The binder covers a largely aromatic and hydrophobic surface of L-2,4-diaminobutyric acid acetyltransferase from the TACK group of archaea, formed by a helix, neighboring strands and polar loops. All structures and outcomes here are predicted by computer, not measured.

Target sequence: MSQITFSKPTVSDGKEIFRLVRENPPLDENSEYFYLLLCHHFSETCVVAKQNSQVVGFITGYVPPNEEKTLFVWQAAVSPKLRGKGIAAKMLYSILQRENLRNFEFVEATLAPSNKSSYSFLISFANDLGTNFTKSPLFTKDKFGESKHEEEELIRIGPFKTQKLVEVFA

Starting binder, 81 residues in three helices: GYIERAEAREERARESTRIGEESDDLGERKRGYWAAMFHLLVALELYQKAPGASEEAKREAFERFEREFGYAAEQLDRLSQ

The predicted pose of the binder on its target:
């Protein structure tokens, strides 16, 4: 049974992330160009999970300019074949334990309420850390005016400390 | 829809760029330009995915992306030297 490794993406990983997204239809598609640029410019807040040199999961994120201790998770995916094995939590931990992110205290994401698997993951992550899980509406939804897509909620997890992350996920 | 979400994301990018331009804190300035690049990347994808967007609108969005993303990236590089 092959180990799963976690690392910062490189530009060469962008193509494999693109393929993972396309091969797993519930995931929102983005162009290959998007993932190449994301891997190049944002690797410090992203992670890939690999098995047998193939990308089997990823997280993409950034740091909001006014919230230096917050990781905003933009997109996260794990291959369906590897669901339920704690890989998403290990990927998130892999980002948050990096030296330049050790002082981080919050994780944020936006989710549609119907995205129950991501919601359950984030609730479980907060519970494992023994910290707050809060949600609030996005105030700009009313200005978009669009009809059939669900409104998204802002999820915020924290505050937490790196020591607790290590105790729970290392 | 996709277009309205893309426009909102571009506005967040411009707000982030202003933080990069106006903040007194070097770290915050860097994060501002960096976040602007992220928002612009997302906005571009939303424009390109929009089923109702003309090829001209998609081309215009790409040209705007190149200009604004390139500016933010250049400023971030300057601050990192």
């Amino acid at each position: 049974m092959s180990q799963i490794t976690f690392s910062k993406p490189t530009v060469s990983d962008g193509k494999e992330i693109f393929r993972l997204v396309r091969e797993n239809p519930p995931l929102d598609e983005n162009s290959e160009y998007f993932y190449l640029l994301l891997c190049h410019h944002f690797s410090e807040t992203c992670v890939v999970a690999k098995q047998n040199s193939q990308v089997v999961g990823f997280i993409t994120g950034y740091v909001p300019p006014n919230e230096e201790k917050t990781l905003f998770v933009w997109q996260a995916a794990v291959s369906p074949k590897l669901r339920g094995k704690g890989i998403a939590a290990k990927m998130l931990y892999s980002i948050l334990q990096r030296e330049n992110l050790r002082n981080f205290e919050f994780v944020e994401a936006t989710l549609a309420p119907s995205n129950k698997s991501s919601y359950s993951f984030l609730i479980s992550f907060a519970n494992d850390l023994g910290t707050n899980f809060t949600k609030s509406p996005l105030f700009t939804k009313d200005k978009f005016g669009e009809s059939k897509h669900e409104e998204e909620e802002l999820i915020r997890i924290g505050p937490f400390k790196t020591q607790k992350l290590v105790e729970v996920f290392a | 829809g996709y277009i309205e979400r893309a426009e909102a994301r571009e506005e967040r990018a411009r707000e982030s760029t202003r933080i990069g331009e106006e903040s007194d804190d070097l770290g915050e300035r860097k994060r501002g330009y960096w976040a602007a690049m992220f928002h612009l990347l997302v906005a571009l994808e939303l424009y390109q995915k929009a089923p109702g967007a003309s090829e001209e609108a998609k081309r215009e969005a790409f040209e705007r992306f190149e200009r604004e993303f390139g500016y933010a990236a250049e400023q971030l590089d300057r601050l990192s030297q």

The target's helix presents F34, L37, L38, H41 and F42, and its strands add Y62 and W74. Loops around N30 and P65 flank this patch, and the binder's second helix lies across it. Each trial makes swaps in the parent, the best design so far, and is compared with it.

## Trial 1: positions 4 and 69

What happens with E4Y in the binder's first helix and F69I in its third?

Predicted affinity decreases sharply, and both swaps are dropped. Binder F69 rests against target H41, a contact the smaller isoleucine does not keep. Binder E4 grazes target F144, whereas tyrosine finds no lasting partner, and binder A8 also leaves F144. Losing the ring against H41 may matter, but the swaps are not tested separately.

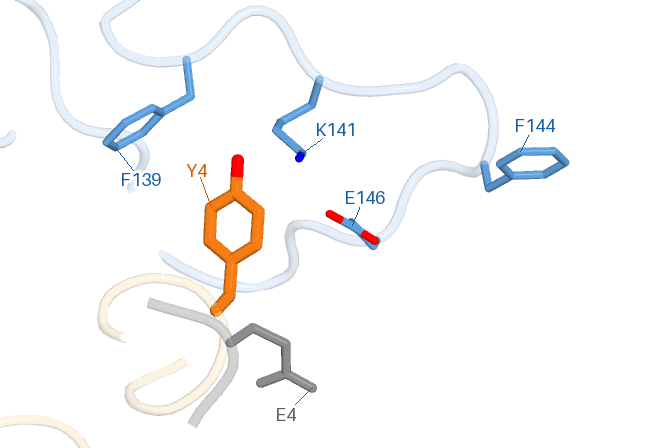
E4Y near target F139, K141, F144 and E146, with the old side chain gray, the new one orange and target residues blue. Throughout, dashed lines are the polar contacts of just the one model drawn; some don't hold up in repeat predictions, and the text doesn't count them.

## Trial 2: positions 19 and 35

How does the binder fare with I19Y in the first helix and A35L in the second?

The calculation strongly disfavors the pair, so the parent stays. Binder I19 lies against target P65, and binder A35 fits between target Y62 and P65. The variant cannot be placed reliably, leaving its contacts unknown. Both swaps add bulk beside the same proline, so crowding is plausible.

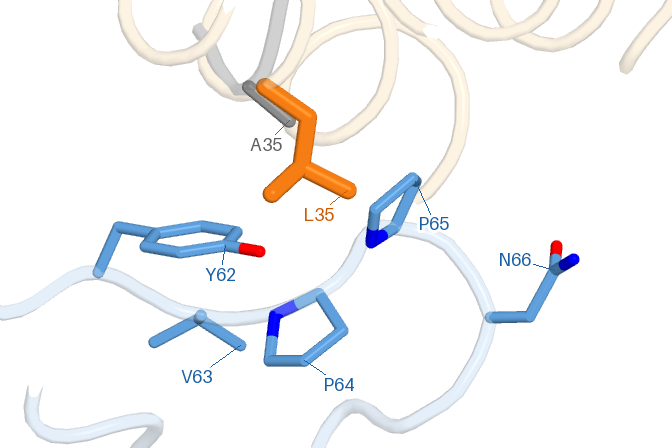
A35L, overlaid on the parent's pose, with target Y62, V63, P64, P65 and N66.

## Trial 3: positions 4 and 73

What follows from E4L in the first helix and A73Q in the third?

The pair is predicted to stabilize the complex, and both swaps enter the parent. Binder L4 loses glutamate's faint contact with target F144, while the longer Q73 just reaches target H41. Binder K49 gains a hydrogen bond to target N30, and binder A8 leaves F144. These small shifts do not clearly explain the gain, but they suggest that the F144 contacts are dispensable.

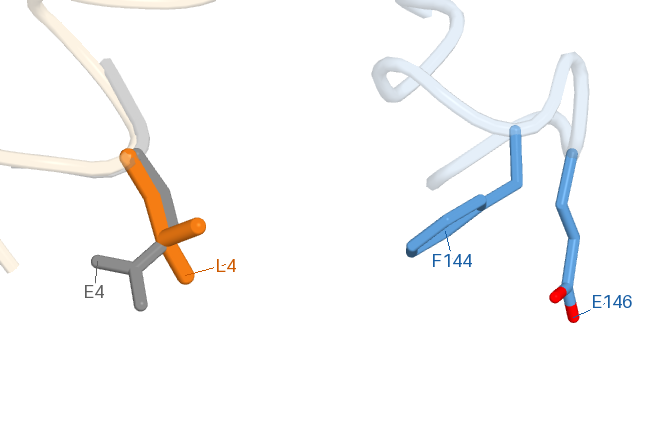
E4L with target F144 and E146.

## Trial 4: positions 7 and 9

What do E7D and R9T, both in the first helix, do?

Predicted affinity is essentially unchanged, and the parent is kept. Binder E7 brushes target K143 and binder R9 brushes target W74, but neither shorter replacement holds a contact. Binder M37 gains contact with target F42. The original glancing contacts probably contribute little.

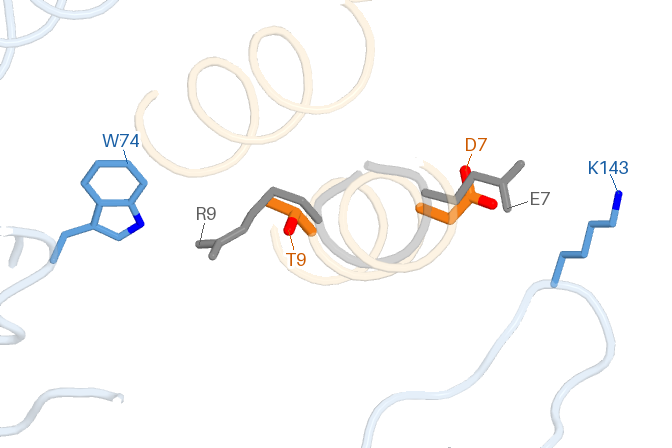
E7D and R9T with target W74 and K143.

## Trial 5: positions 38 and 73

How does the calculation treat F38Y in the second helix together with Q73S?

It disfavors them heavily, and neither is kept. Like phenylalanine, binder Y38 sits against target F42, Y62 and W74, and it adds a hydrogen bond to W74. Binder S73 still grazes target H41, while W34 replaces H39 among the binder residues touching target Y62. Burying a hydroxyl among these rings may cost more than its hydrogen bond repays, though Q73S could contribute.

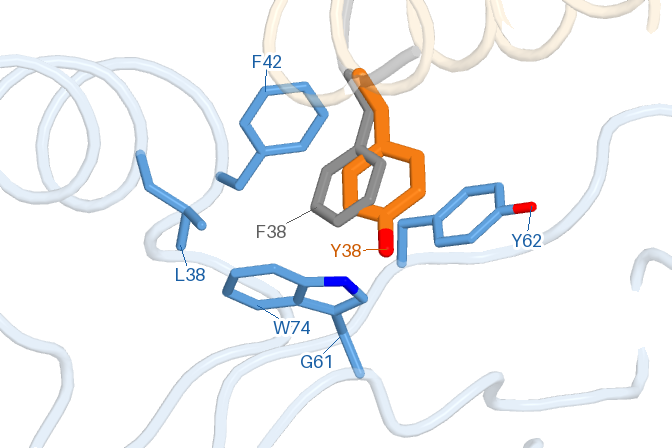
F38Y among target L38, F42, G61, Y62 and W74.

## Trial 6: positions 38 and 49

What comes of F38I and K49T, both in the second helix?

They are expected to reduce affinity greatly and are discarded. The model finds no dependable arrangement for this complex. Branched isoleucine probably fits the aromatic pocket less well than binder F38's flat ring. Threonine is also likely too short to reproduce binder K49's hydrogen bonds to target N30 and the backbone of E29.

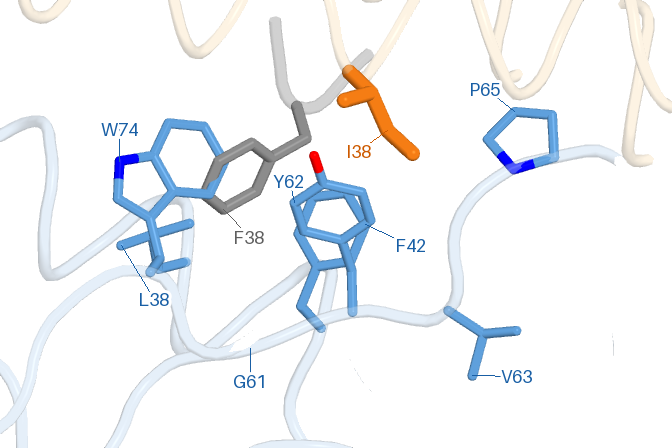
F38I with target L38, F42, G61, Y62, V63, P65 and W74.

## Trial 7: positions 39 and 69

What is the effect of H39I in the second helix with F69D?

The pair is predicted to destabilize the complex, so the parent stands. Binder I39 keeps histidine's contact with target Y62, but D69 loses target H41. Binder M37 also leaves H41, and binder A35 leaves target P65. New salt bridges, from binder R9 and R12 to target E152 and E150 respectively, apparently do not compensate. As in trial 1, covering H41 seems useful.

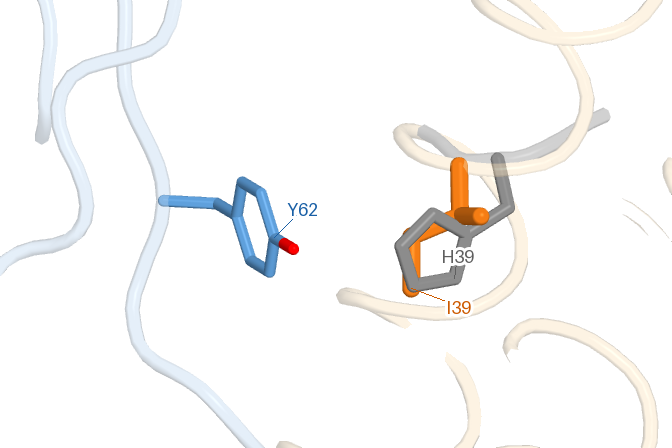
H39I beside target Y62.

## Trial 8: positions 12 and 38

Where does R12Q in the first helix, combined with F38M, leave the design?

Predicted affinity decreases, and neither swap is carried forward. Binder Q12 lacks arginine's hydrogen bond to target Y62. Binder M38 touches target L38, F42 and Y62 but loses W74. Flexible, hydrophobic methionine may fill the pocket only partly, although the lost hydrogen bond could also matter.

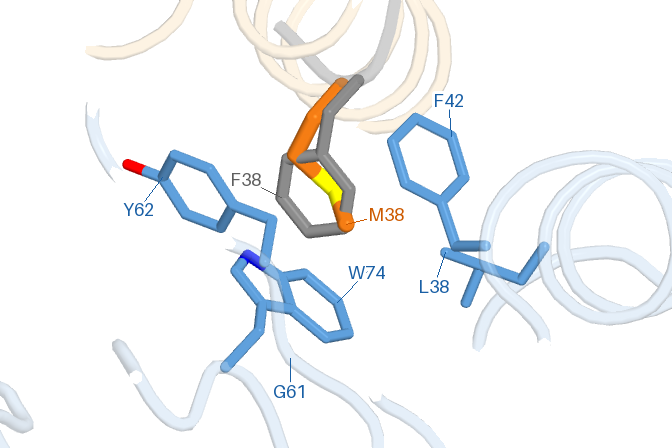
F38M among target L38, F42, G61, Y62 and W74.

## Trial 9: positions 35 and 41

What happens when A35L is paired with L41F in the second helix?

The complex is predicted to be much less stable, and the parent remains. Binder L41 nestles among target F34, L37 and L38, while binder A35 faces target Y62 and P65. The variant's placement is uncertain, but either larger side chain could plausibly push the helix off the surface.

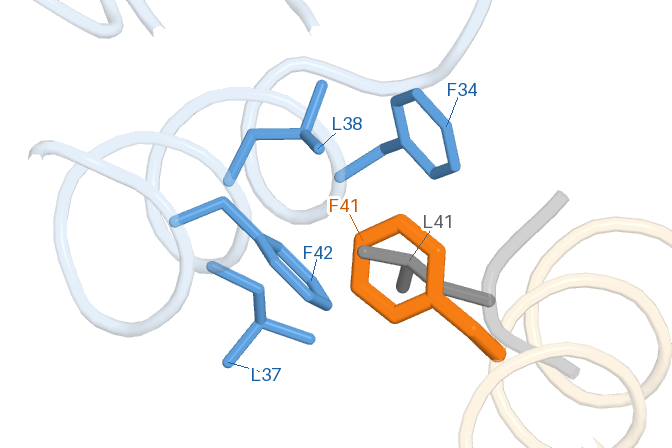
L41F with target F34, L37, L38 and F42.

## Trial 10: positions 31 and 35

How do R31E and A35I, a turn apart in the second helix, fare?

Predicted affinity falls steeply, so both are set aside. Binder R31 lies along target V63 and P65, hydrogen bonds to the P65 backbone and forms a salt bridge with target E68. No trustworthy structure emerges for the variant. Glutamate would likely repel E68, and isoleucine again adds bulk at binder position 35.

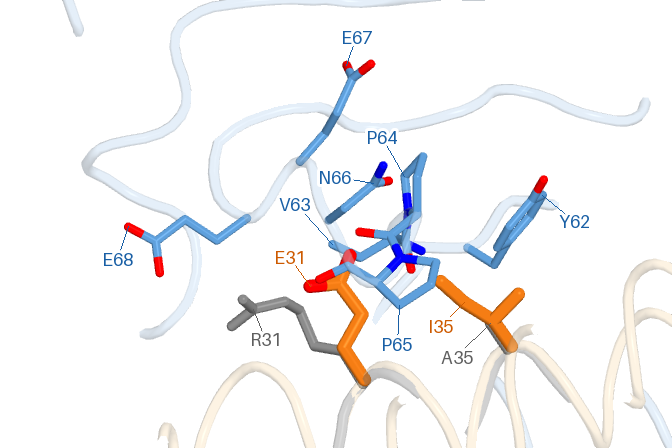
R31E and A35I, overlaid on the parent's pose, with the target loop region from Y62 to E68.

## Trial 11: positions 32 and 45

What results from G32S and E45R in the second helix?

The calculation strongly disfavors them, and the parent is unchanged. Binder G32 skims target P65. Binder E45 contacts target N30, S31 and F34, hydrogen bonding to both the side chain and backbone of S31. The variant cannot be positioned with confidence. Arginine cannot accept hydrogen bonds as a carboxylate does, and serine might crowd the proline.

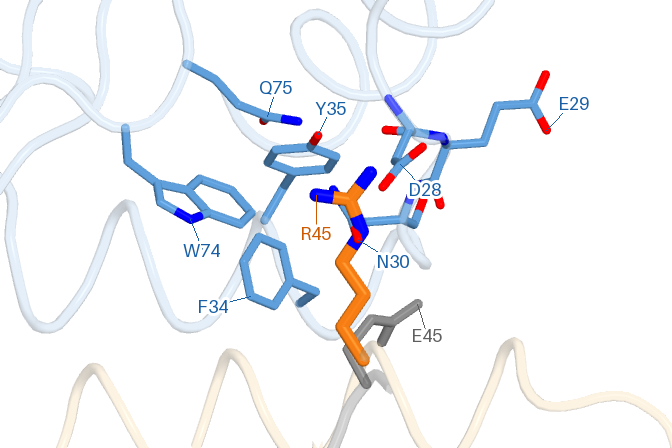
E45R, overlaid on the parent's pose, with target D28, E29, N30, F34, Y35, W74 and Q75.

## Trial 12: positions 38 and 41

What does combining F38Q with L41F do?

It is expected to reduce affinity severely, and neither swap is kept. The binder's position on the target becomes uncertain. Glutamine would put a polar amide where binder F38 meets the target's aromatic rings, while phenylalanine may overfill binder L41's site against the target helix.

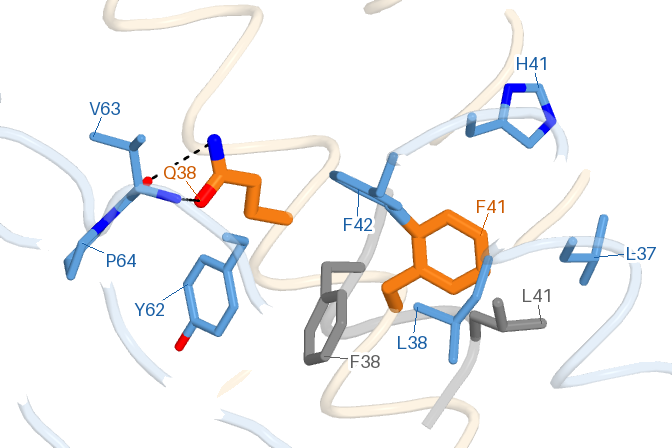
L41F and F38Q with target L37, L38, H41, F42, Y62, V63 and P64.

## Trial 13: positions 9 and 28

What changes with R9E in the first helix and E28Q in the second?

Predicted affinity increases, and both swaps join the parent. Binder E28 only brushes target P65 and N66, whereas Q28 hydrogen bonds to N66. Binder E9 gives up arginine's slight contact with target W74, and binder W34 leaves target V63. A neutral amide may suit this loop near the acidic target E68, though R9E could share the credit.

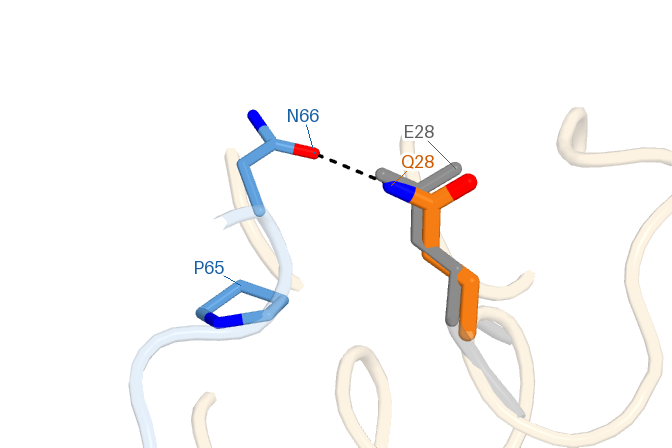
E28Q with target P65 and N66.

## Trial 14: positions 5 and 19

How does the design respond to R5M and I19Y in the first helix?

The swaps are predicted to destabilize the complex and are dropped. Binder M5 trades arginine's salt bridge with target D28 for contact with target F144. Binder Y19 keeps target P65 and reaches N66, but binder Q28 loses its hydrogen bond there. Either polar loss may be responsible. Since this variant can still be placed, A35L is the likelier disruptor in trial 2.

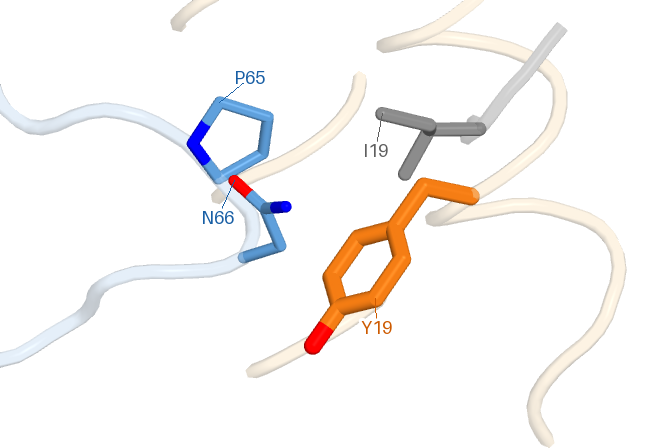
I19Y with target P65 and N66.

## Trial 15: positions 31 and 45

What is the outcome of R31L together with E45F?

Predicted affinity decreases greatly, and the parent is retained. Binder L31 still touches target V63 and P65 but loses the backbone hydrogen bond and the E68 salt bridge. Binder F45 contacts target S31, F34 and W74 without glutamate's hydrogen bonds, and binder K49 loses its bonds to target E29 and N30. Hydrophobic contact seems a poor substitute for these polar anchors.

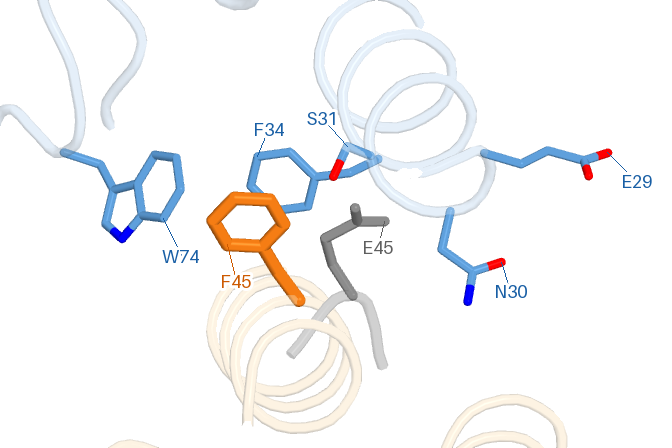
E45F with target E29, N30, S31, F34 and W74.

## What the target wants

The best design comes from trial 13. It carries E4L, R9E, E28Q and A73Q, and the calculation favors it strongly over the start, with a confidently modelled interface.

Final sequence: GYILRAEAEEERARESTRIGEESDDLGQRKRGYWAAMFHLLVALELYQKAPGASEEAKREAFERFEREFGYAQEQLDRLSQ

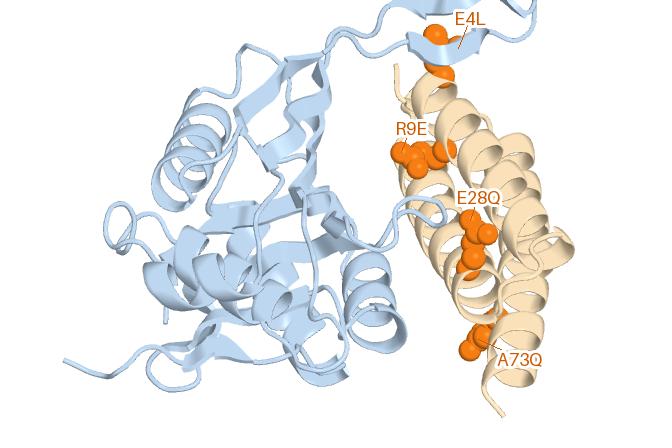
The final complex, with the target pale blue, the binder pale orange and side chains that differ from the start as orange spheres.

Swaps always come in pairs here, so preferences at single positions are inferences. The predictions favor keeping the hydrophobic center of the binder's second helix: phenylalanine at 38 among the target's aromatic rings, leucine at 41 against the target helix, and small alanine at 35 beside target Y62 and P65. Binder W34, M37 and V42, never swapped, complete this center, and binder F69 covers target H41.

Around it, the predictions favor matched polar partners: binder R31 for target E68 and the P65 backbone, binder E45 for target S31, and binder K49 for target E29 and N30. Binder Q28 and R5 appear to help at target N66 and D28, respectively. The calculation disfavors designs that enlarge binder position 35 or 41, replace F38 or F69, or give R31 or E45 an opposite charge or a hydrophobic side chain.